A binder for this site has to cover exposed hydrophobic patches on a set of helices while accommodating the charged side chains scattered among them. Burying a carboxylate or a guanidinium costs solvation energy unless a partner is waiting, so shape and polarity must be solved together. The target is an HTH LysR-type domain-containing protein from Actinomycetes, and the binder is a nanobody. All structures and binding changes described here are computed predictions, not experimental observations.

Target sequence: MLDLRRLMLLCELADLGTMTAVARNRRVTSSAVSQQLRVLEDEVDAVLFRRDGRTLRLTHSGEVLAEHARRVLQAVDTAMSAVAAIQDRTAGRVTLEAVS

Starting nanobody: QVQLVESGGGLVQPGGSLRLSCAASGSTIKFHAMGWYRQAPGKQRELVAHITAFGRTRYADSVKGRFTISRDNAKNTVYLQMNSLKPEDTAVYYCNEQDGFFPFPSFRDAEGEGSWGQGTQVTVSS

Backbone model:
């Protein structure tokens, strides 16, 4: 099952460039980051990153997924914001706002 | 090593305003939920406000309409604008950066996991 946490890690890897940088930023081990991203590869049935010498690089599939993942993650946050706005209106607002 | 440094606290009269800042170093806050918590003497630390990596905000009922959390990812800094301050807002205010694999923190009990600053004192007194 595609996991939003793993999509975020892929986006972070695309921005920060290395598993070590992602791990430091998340305060987890590099092996934990690598393990999560390998699970993501299995979930999408694609190779998302490869070693190029001693460096790690996103594949074309990895770059494409990272671009779409940014939009997916933003859409999830937008949906959660819309639900929160309804709760704020019903929790302490007068009925005038209910028509909007 | 991640460090969070709060500033902007001080002594202010009731009805006054303060702006708190939290400058992060050793991490990039762009991908983290960030929060402000406070602890008054003899009380448990409580959530004041938090903001997701994507800008969604939540506030404790006691501060809604008076406080605004914001983030500036380019400056790696989170802010808390505090208006219409009351004596009950007197507390040490702590900045929090959520770590681990949780890009969307729970807002129901907004638990402050991750890294913490040392705090800045806000005192509202006539």
């Amino acid at each position: 099952m595609l996991d939003l946490r793993r999509l975020m890690l892929l986006c972070e890897l695309a921005d920060l460039g290395t598993m070590t940088a992602v791990a430091r930023n998340r305060r987890v081990t590099s092996s934990a980051v690598s393990q999560q991203l390998r699970v993501l590869e299995d979930e999408v049935d694609a190779v998302l990153f490869r070693r190029d010498g001693r460096t790690l690089r996103l594949t074309h599939s990895g770059e494409v997924l990272a671009e779409h993942a940014r939009r997916v993650l933003q859409a999830v946050d937008t949906a959660m914001s819309a639900v929160a706005a309804i709760q704020d209106r019903t929790a302490g607002r007068v009925t005038l706002e209910a028509v909007s | 090593q991640v460090q969070l440094v709060e500033s902007g606290g001080g002594l202010v009269q009731p009805g006054g305003s303060l702006r708190l800042s939290c400058a992060a170093s050793g991490s990039t806050i762009k991908f983290h939920a960030m929060g402000w918590y406070r602890q008054a003497p003899g009380k448990q630390r409580e959530l004041v406000a938090h903001i997701t990596a994507f800008g969604r905000t939540r506030y404790a009922d006691s501060v809604k309409g008076r406080f605004t959390i914001s983030r500036d990812n380019a400056k790696n800094t989170v802010y808390l604008q505090m208006n219409s301050l009351k004596p009950e807002d007197t507390a040490v205010y702590y900045c929090n950066e959520q770590d681990g694999f949780f890009p969307f923190p729970s807002f129901r009990d907004a638990e402050g996991e991750g890294s913490w600053g040392q705090g800045t004192q806000v005192t509202v007194s006539s």

Numbering runs sequentially along each chain, without an antibody scheme, and edits always refer to the binder. In the starting model, CDR1 lies against the target's Met8, Glu12, Asp15 and Asn25. CDR2 meets the helix bearing target Leu73 and Asp77, while CDR3 reaches target Arg26, Arg27 and nearby hydrophobic surface. This design is the current lead.

The first candidate combines F31V in CDR1 with D99N and P103E in CDR3, and the modelled interaction is essentially unchanged. Phe31 lay across target Met8, Cys11, Glu12 and Asp15, whereas valine reaches only Asp15 and Leu16. Asn99 gives up the salt bridge to target Arg27, and Glu103 loses proline's contact with Arg5 and Met8. The binder shifts and picks up packing elsewhere, which may compensate. The edits are not kept.

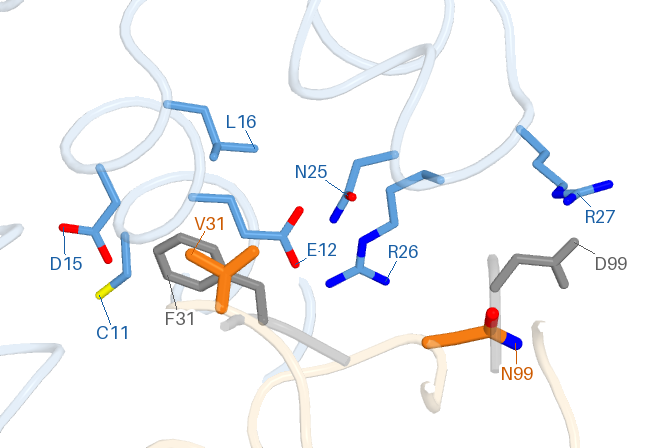
F31V and D99N near target Asp15, Leu16 and Arg27, with old side chains gray, new ones orange and target residues blue. The close-ups each come from a single predicted structure, whose polar contacts are dashed; the text follows the consensus of the predictions, so the two can differ.

T28S, F31H and T52Y together are disfavored by the calculation. In the lead, Thr28 hydrogen-bonds through its backbone to target Asn25, Phe31 supplies a nonpolar ring, and Thr52 in CDR2 hydrogen-bonds to target Asp77. The candidate has no reliable pose, so a more polar ring at 31 and crowding at 52 are only possible causes.

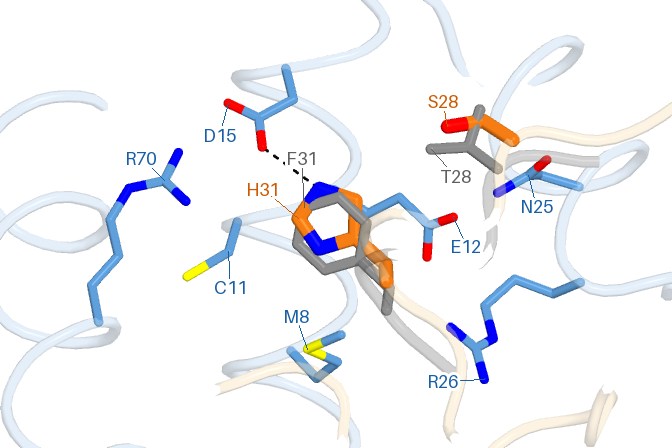
F31H and T28S, with target Met8, Glu12, Asp15 and Asn25.

With T52L and F54W, both in CDR2, the modelled interaction gets weaker. Leucine cannot make threonine's hydrogen bond to target Asp77, and tryptophan needs more room than Phe54 occupies against target Met8, Leu73, Gln74 and Asp77. Either could matter, but the complex is too uncertain to tell.

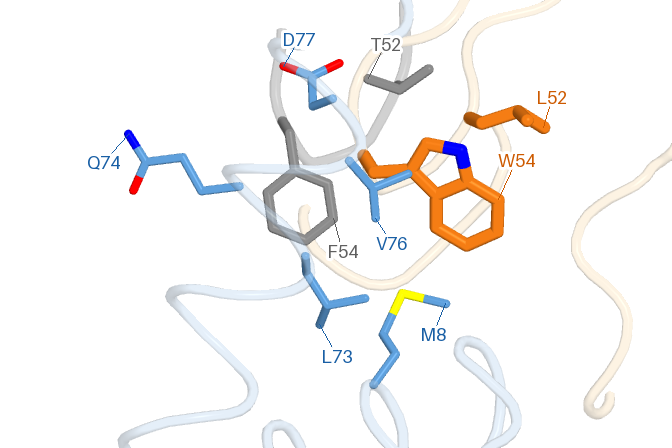
F54W and T52L beside target Met8, Leu73, Gln74 and Asp77.

Pairing F54H with D99E is also disfavored. Histidine brings polarity to the patch around target Leu73, and glutamate lengthens the side chain that paired with target Arg27. Again the model cannot place the binder confidently, leaving the new contacts unknown.

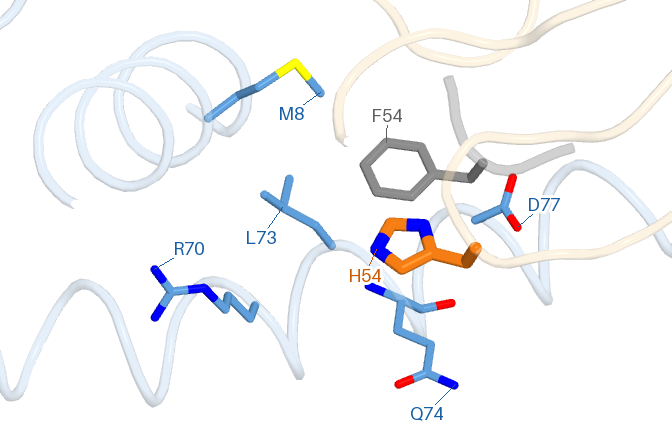
F54H among target Met8, Arg70, Leu73, Gln74 and Asp77.

The next candidate carries T28S, H32Q and F54Q, and its predicted interaction is weaker. It replaces two interface rings with flexible amides: His32 in CDR1 hydrogen-bonded to target Asn25 and rested on Arg26, while Phe54 covered the Leu73 patch. Lost packing is plausible, though no dependable pose exists to confirm it.

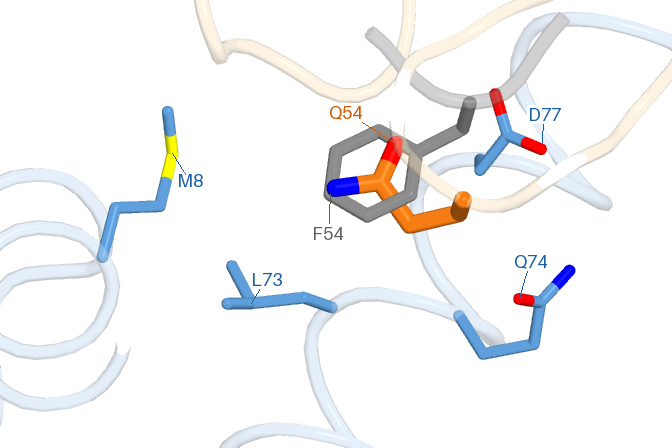
F54Q with target Met8, Leu73, Gln74 and Asp77.

R56S, alone in CDR2, is strongly favored by the calculation. Arg56 formed a salt bridge with target Asp77 and lay along Met80 and Ser81. Serine instead hydrogen-bonds to Asp77 and Ser81, and the binder reseats, with Thr52 packing against Asp77 as some contacts to target Arg26 and Arg27 disappear. I infer that the long arginine kept CDR2 from settling against the helix, a cost its exposed salt bridge did not repay. This becomes the current lead.

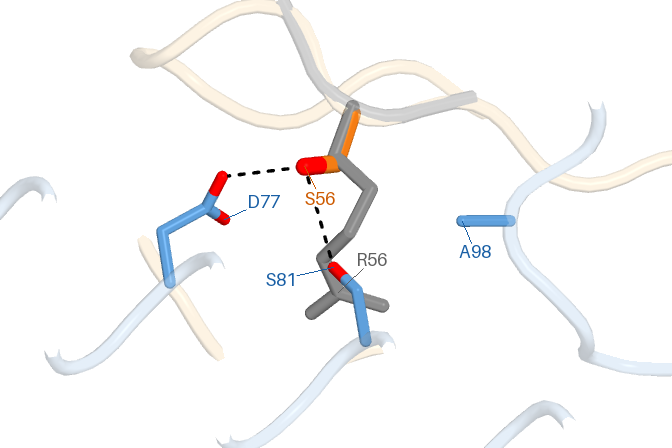
R56S near target Asp77 and Ser81, with the old binder laid onto the new pose.

F31Y on that background makes the modelled interaction weaker. Phe31 touched target Met8, Glu12, Asp15 and Leu16. Tyrosine keeps the first two, adds Cys11 and hydrogen-bonds to Asp15, but leaves Leu16, and in the shifted pose Thr52 stops packing on target Asp77. With CDR3 also gaining contacts, these exchanges do not clearly explain the result.

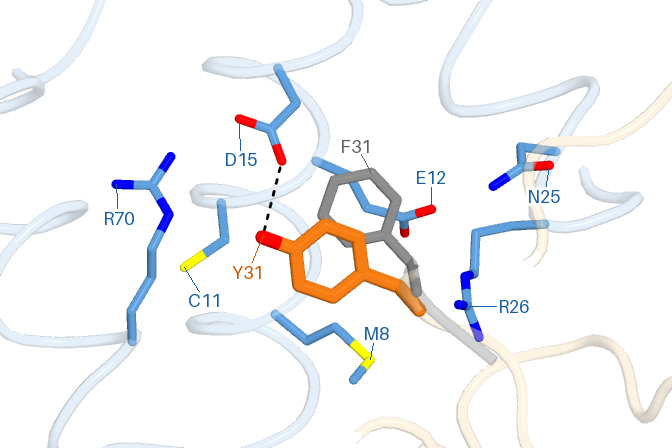
F31Y alongside target Met8, Cys11, Glu12 and Asp15.

The calculation disfavors H32G with F102G. His32 loses its hydrogen bonds to target Asn25, and Phe102 in CDR3 its packing on target Val76 and Met80. Neither glycine makes a steady contact, and the salt bridge from Asp99 to target Arg27 goes too. Glycine may also loosen both loops.

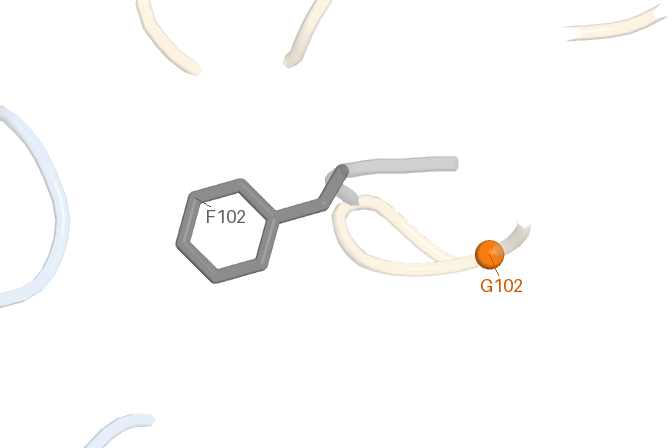
F102G, with the old binder laid onto the new pose and no target residue close enough to draw.

With T52S, G100Y and F104V, the modelled interaction gets stronger. Ser52 preserves the hydrogen bond to target Asp77. Gly100 grazed target Arg26, whereas Tyr100 just brushes Met80, and Val104 gives up phenylalanine's packing on Met80 and Ser81. As the pose shifts, the binder's Pro103 comes against Asp77 and Met80. A better seating of CDR3 may be responsible, but no single edit can be credited. All three enter the current lead.

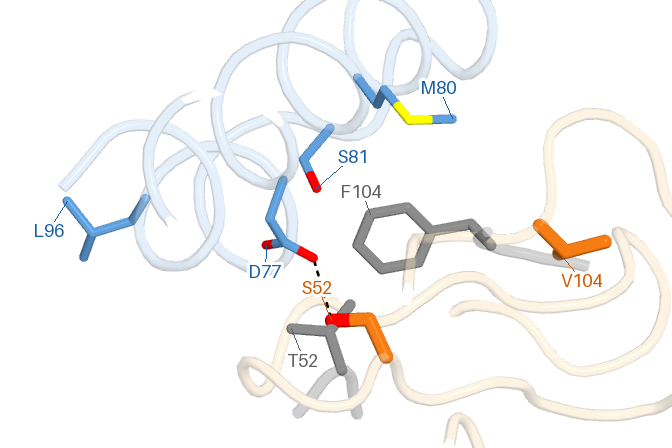
F104V and T52S near target Asp77, Met80 and Ser81.

S27D with F54L leaves the prediction about where it was. The binder's Ser27 in CDR1 hardly reached target Asn25; aspartate hydrogen-bonds to it and forms a salt bridge with target Arg24. Leu54 retains target Leu73, Gln74 and Asp77 but loses Met8. Gain and loss may cancel, and the lead stands.

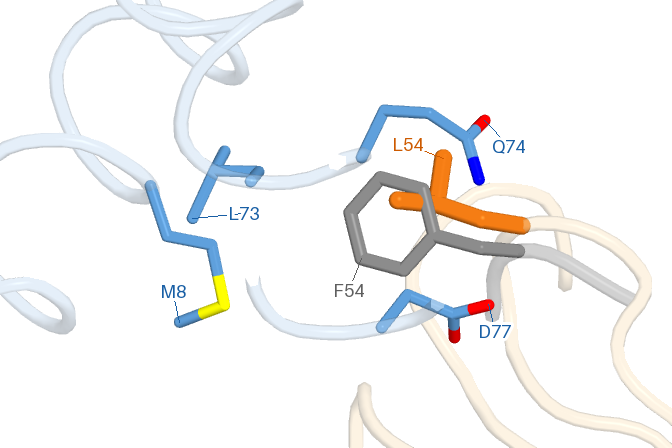
F54L against target Met8, Leu73, Gln74 and Asp77.

K30N and S56T likewise make no real difference to the calculation. Asn30 in CDR1 loses lysine's salt bridge to target Asp15, and Thr56 trades serine's hydrogen bond to Asp77 for packing on Ser81. The binder moves, loosening Phe31 but bringing Tyr100 onto target Met8 and the Leu73 backbone, which perhaps offsets the losses. Neither edit is retained.

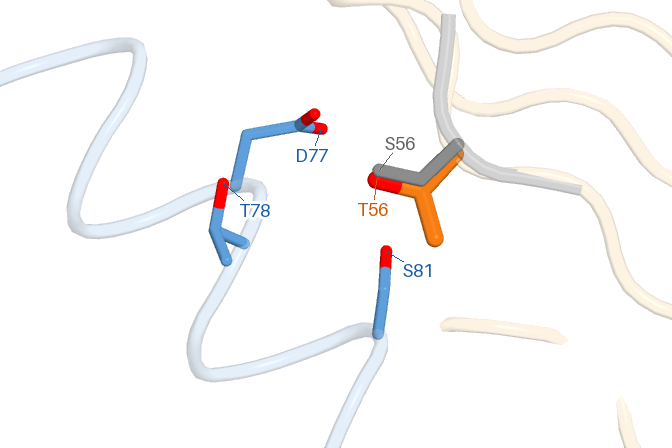
S56T near target Asp77, Thr78 and Ser81, with the old binder laid onto the new pose.

For H32S with F101L, the modelled interaction gets much weaker. His32 hydrogen-bonded to target Asn25 and Arg26, and Phe101 in CDR3 rested on target Met8. Neither replacement holds a steady contact, presumably for lack of reach, and the backbones of Phe31 and Asp99 also lose their bonds to Arg26.

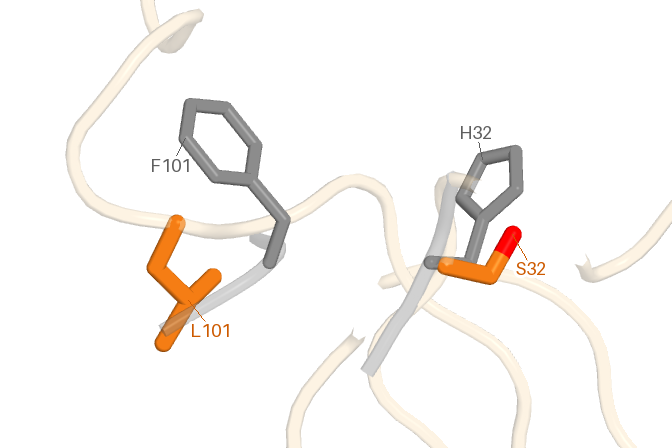
F101L and H32S, with the old binder laid onto the new pose and no target residue near enough to draw.

S52M plus D99Y is strongly disfavored. Methionine touches target Asp77 but cannot replace serine's hydrogen bond, and the bond from Ser56 to Asp77 disappears as well. Tyr99 loses aspartate's salt bridge to target Arg27 and its backbone bond to Arg26. Charged target groups thus lose partners at two sites, a likely source of the penalty.

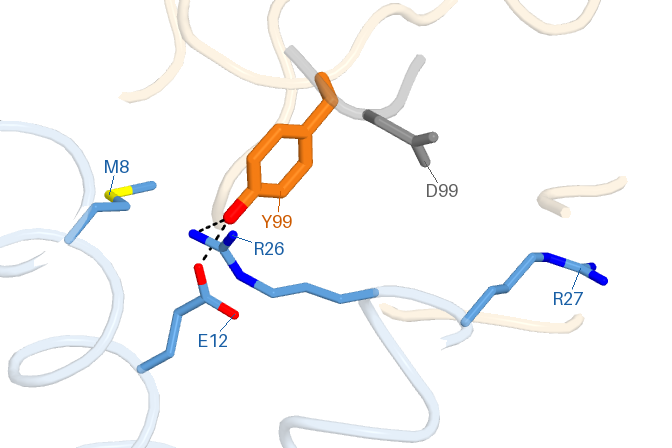
D99Y with target Glu12, Arg26 and Arg27.

K30R, F31R and F101Y make the predicted interaction far weaker. Arg31 takes over the salt bridge to target Asp15, which Arg30 merely touches, but it gives up phenylalanine's contact with Leu16 and sits near target Arg70. Tyr101 keeps target Met8 and adds Arg5. Repulsion from Arg70 may contribute, although the edits are not separated.

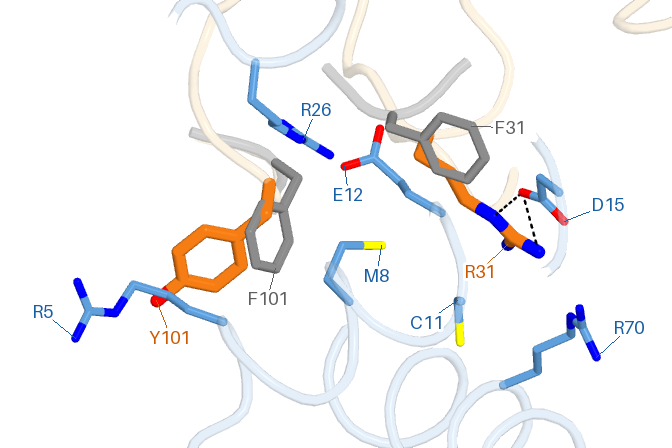
F31R and F101Y among target Arg5, Met8, Asp15 and Arg70.

F31Y returns alongside H32K, and the pair is favored by the calculation. Where Phe31 lay on target Glu12, Asp15 and Leu16, Tyr31 covers Met8, Cys11 and Glu12 and hydrogen-bonds to both Asp15 and Arg70. Lys32 keeps only histidine's bond to the target Asn25 backbone. The binder shifts, Tyr100 engages target Met8 and Leu73, and the Phe54 backbone bonds to Asp77 as Ser56 lets go. Since F31Y was disfavored earlier, its value seems to depend on Lys32, the intervening edits, or both. This becomes the current lead.

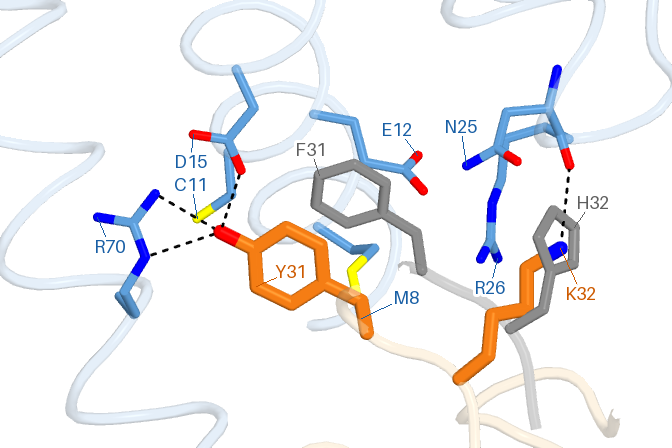
F31Y and H32K with target Met8, Asp15, Asn25 and Arg70.

Y31N then weakens the modelled interaction sharply. Asparagine still touches target Met8 and hydrogen-bonds to Asp15, but loses Cys11, Glu12 and the bond to Arg70, while Lys32 ends up near the like charge of target Arg27. This single edit suggests that the ring's coverage and reach matter beyond the bond to Asp15.

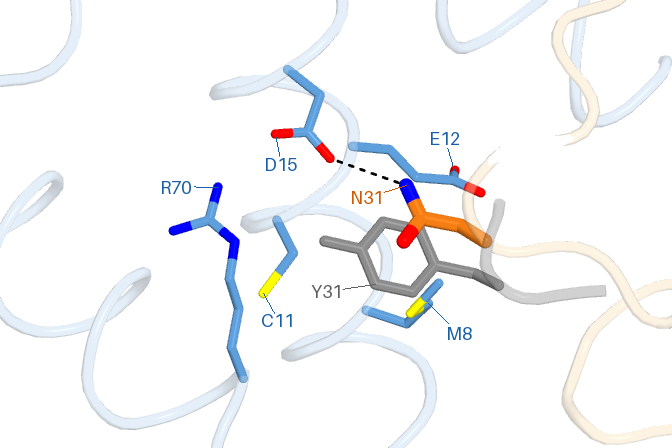
Y31N with target Met8, Cys11, Glu12, Asp15 and Arg70.

The best design therefore carries F31Y, H32K, T52S, R56S, G100Y and F104V. Its interface is confidently modelled, and its predicted binding is far stronger than that of the start.

Final nanobody: QVQLVESGGGLVQPGGSLRLSCAASGSTIKYKAMGWYRQAPGKQRELVAHISAFGSTRYADSVKGRFTISRDNAKNTVYLQMNSLKPEDTAVYYCNEQDYFFPVPSFRDAEGEGSWGQGTQVTVSS

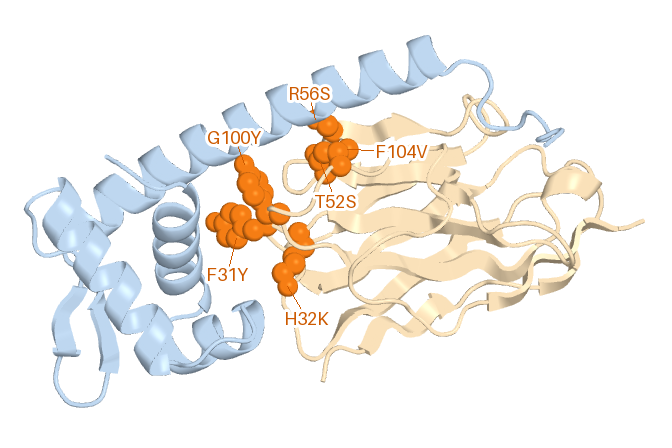
The whole final complex, with the target pale blue, the binder pale orange and side chains that differ from the start as orange spheres.

Against this target, the predictions favor hydrophobic cover around Met8 and Leu73, supplied by the binder's Tyr31, Phe54, Tyr100 and Phe101, with polar partners at the edges. In the final setting, position 31 wants a ring whose hydroxyl reaches target Asp15 and Arg70. Position 54 suits a nonpolar side chain of moderate size, with leucine tolerated in one combination. Near target Asp77, the calculation prefers a small hydroxyl-bearing residue at 52 and serine over arginine at 56. Position 32 appears to need enough length to bond to the target Asn25 backbone, and the binder's Glu97 and Asp99 pair with target Arg27 and Arg26.

The clearest things to avoid are arginine at 56 and, in the final background, asparagine at 31. Bulk at 52, polar residues at 54, arginine at 31, tyrosine at 99 and reduced side chains at 32, 101 or 102 all occur in disfavored candidates, but only with other edits, so those cautions are less certain.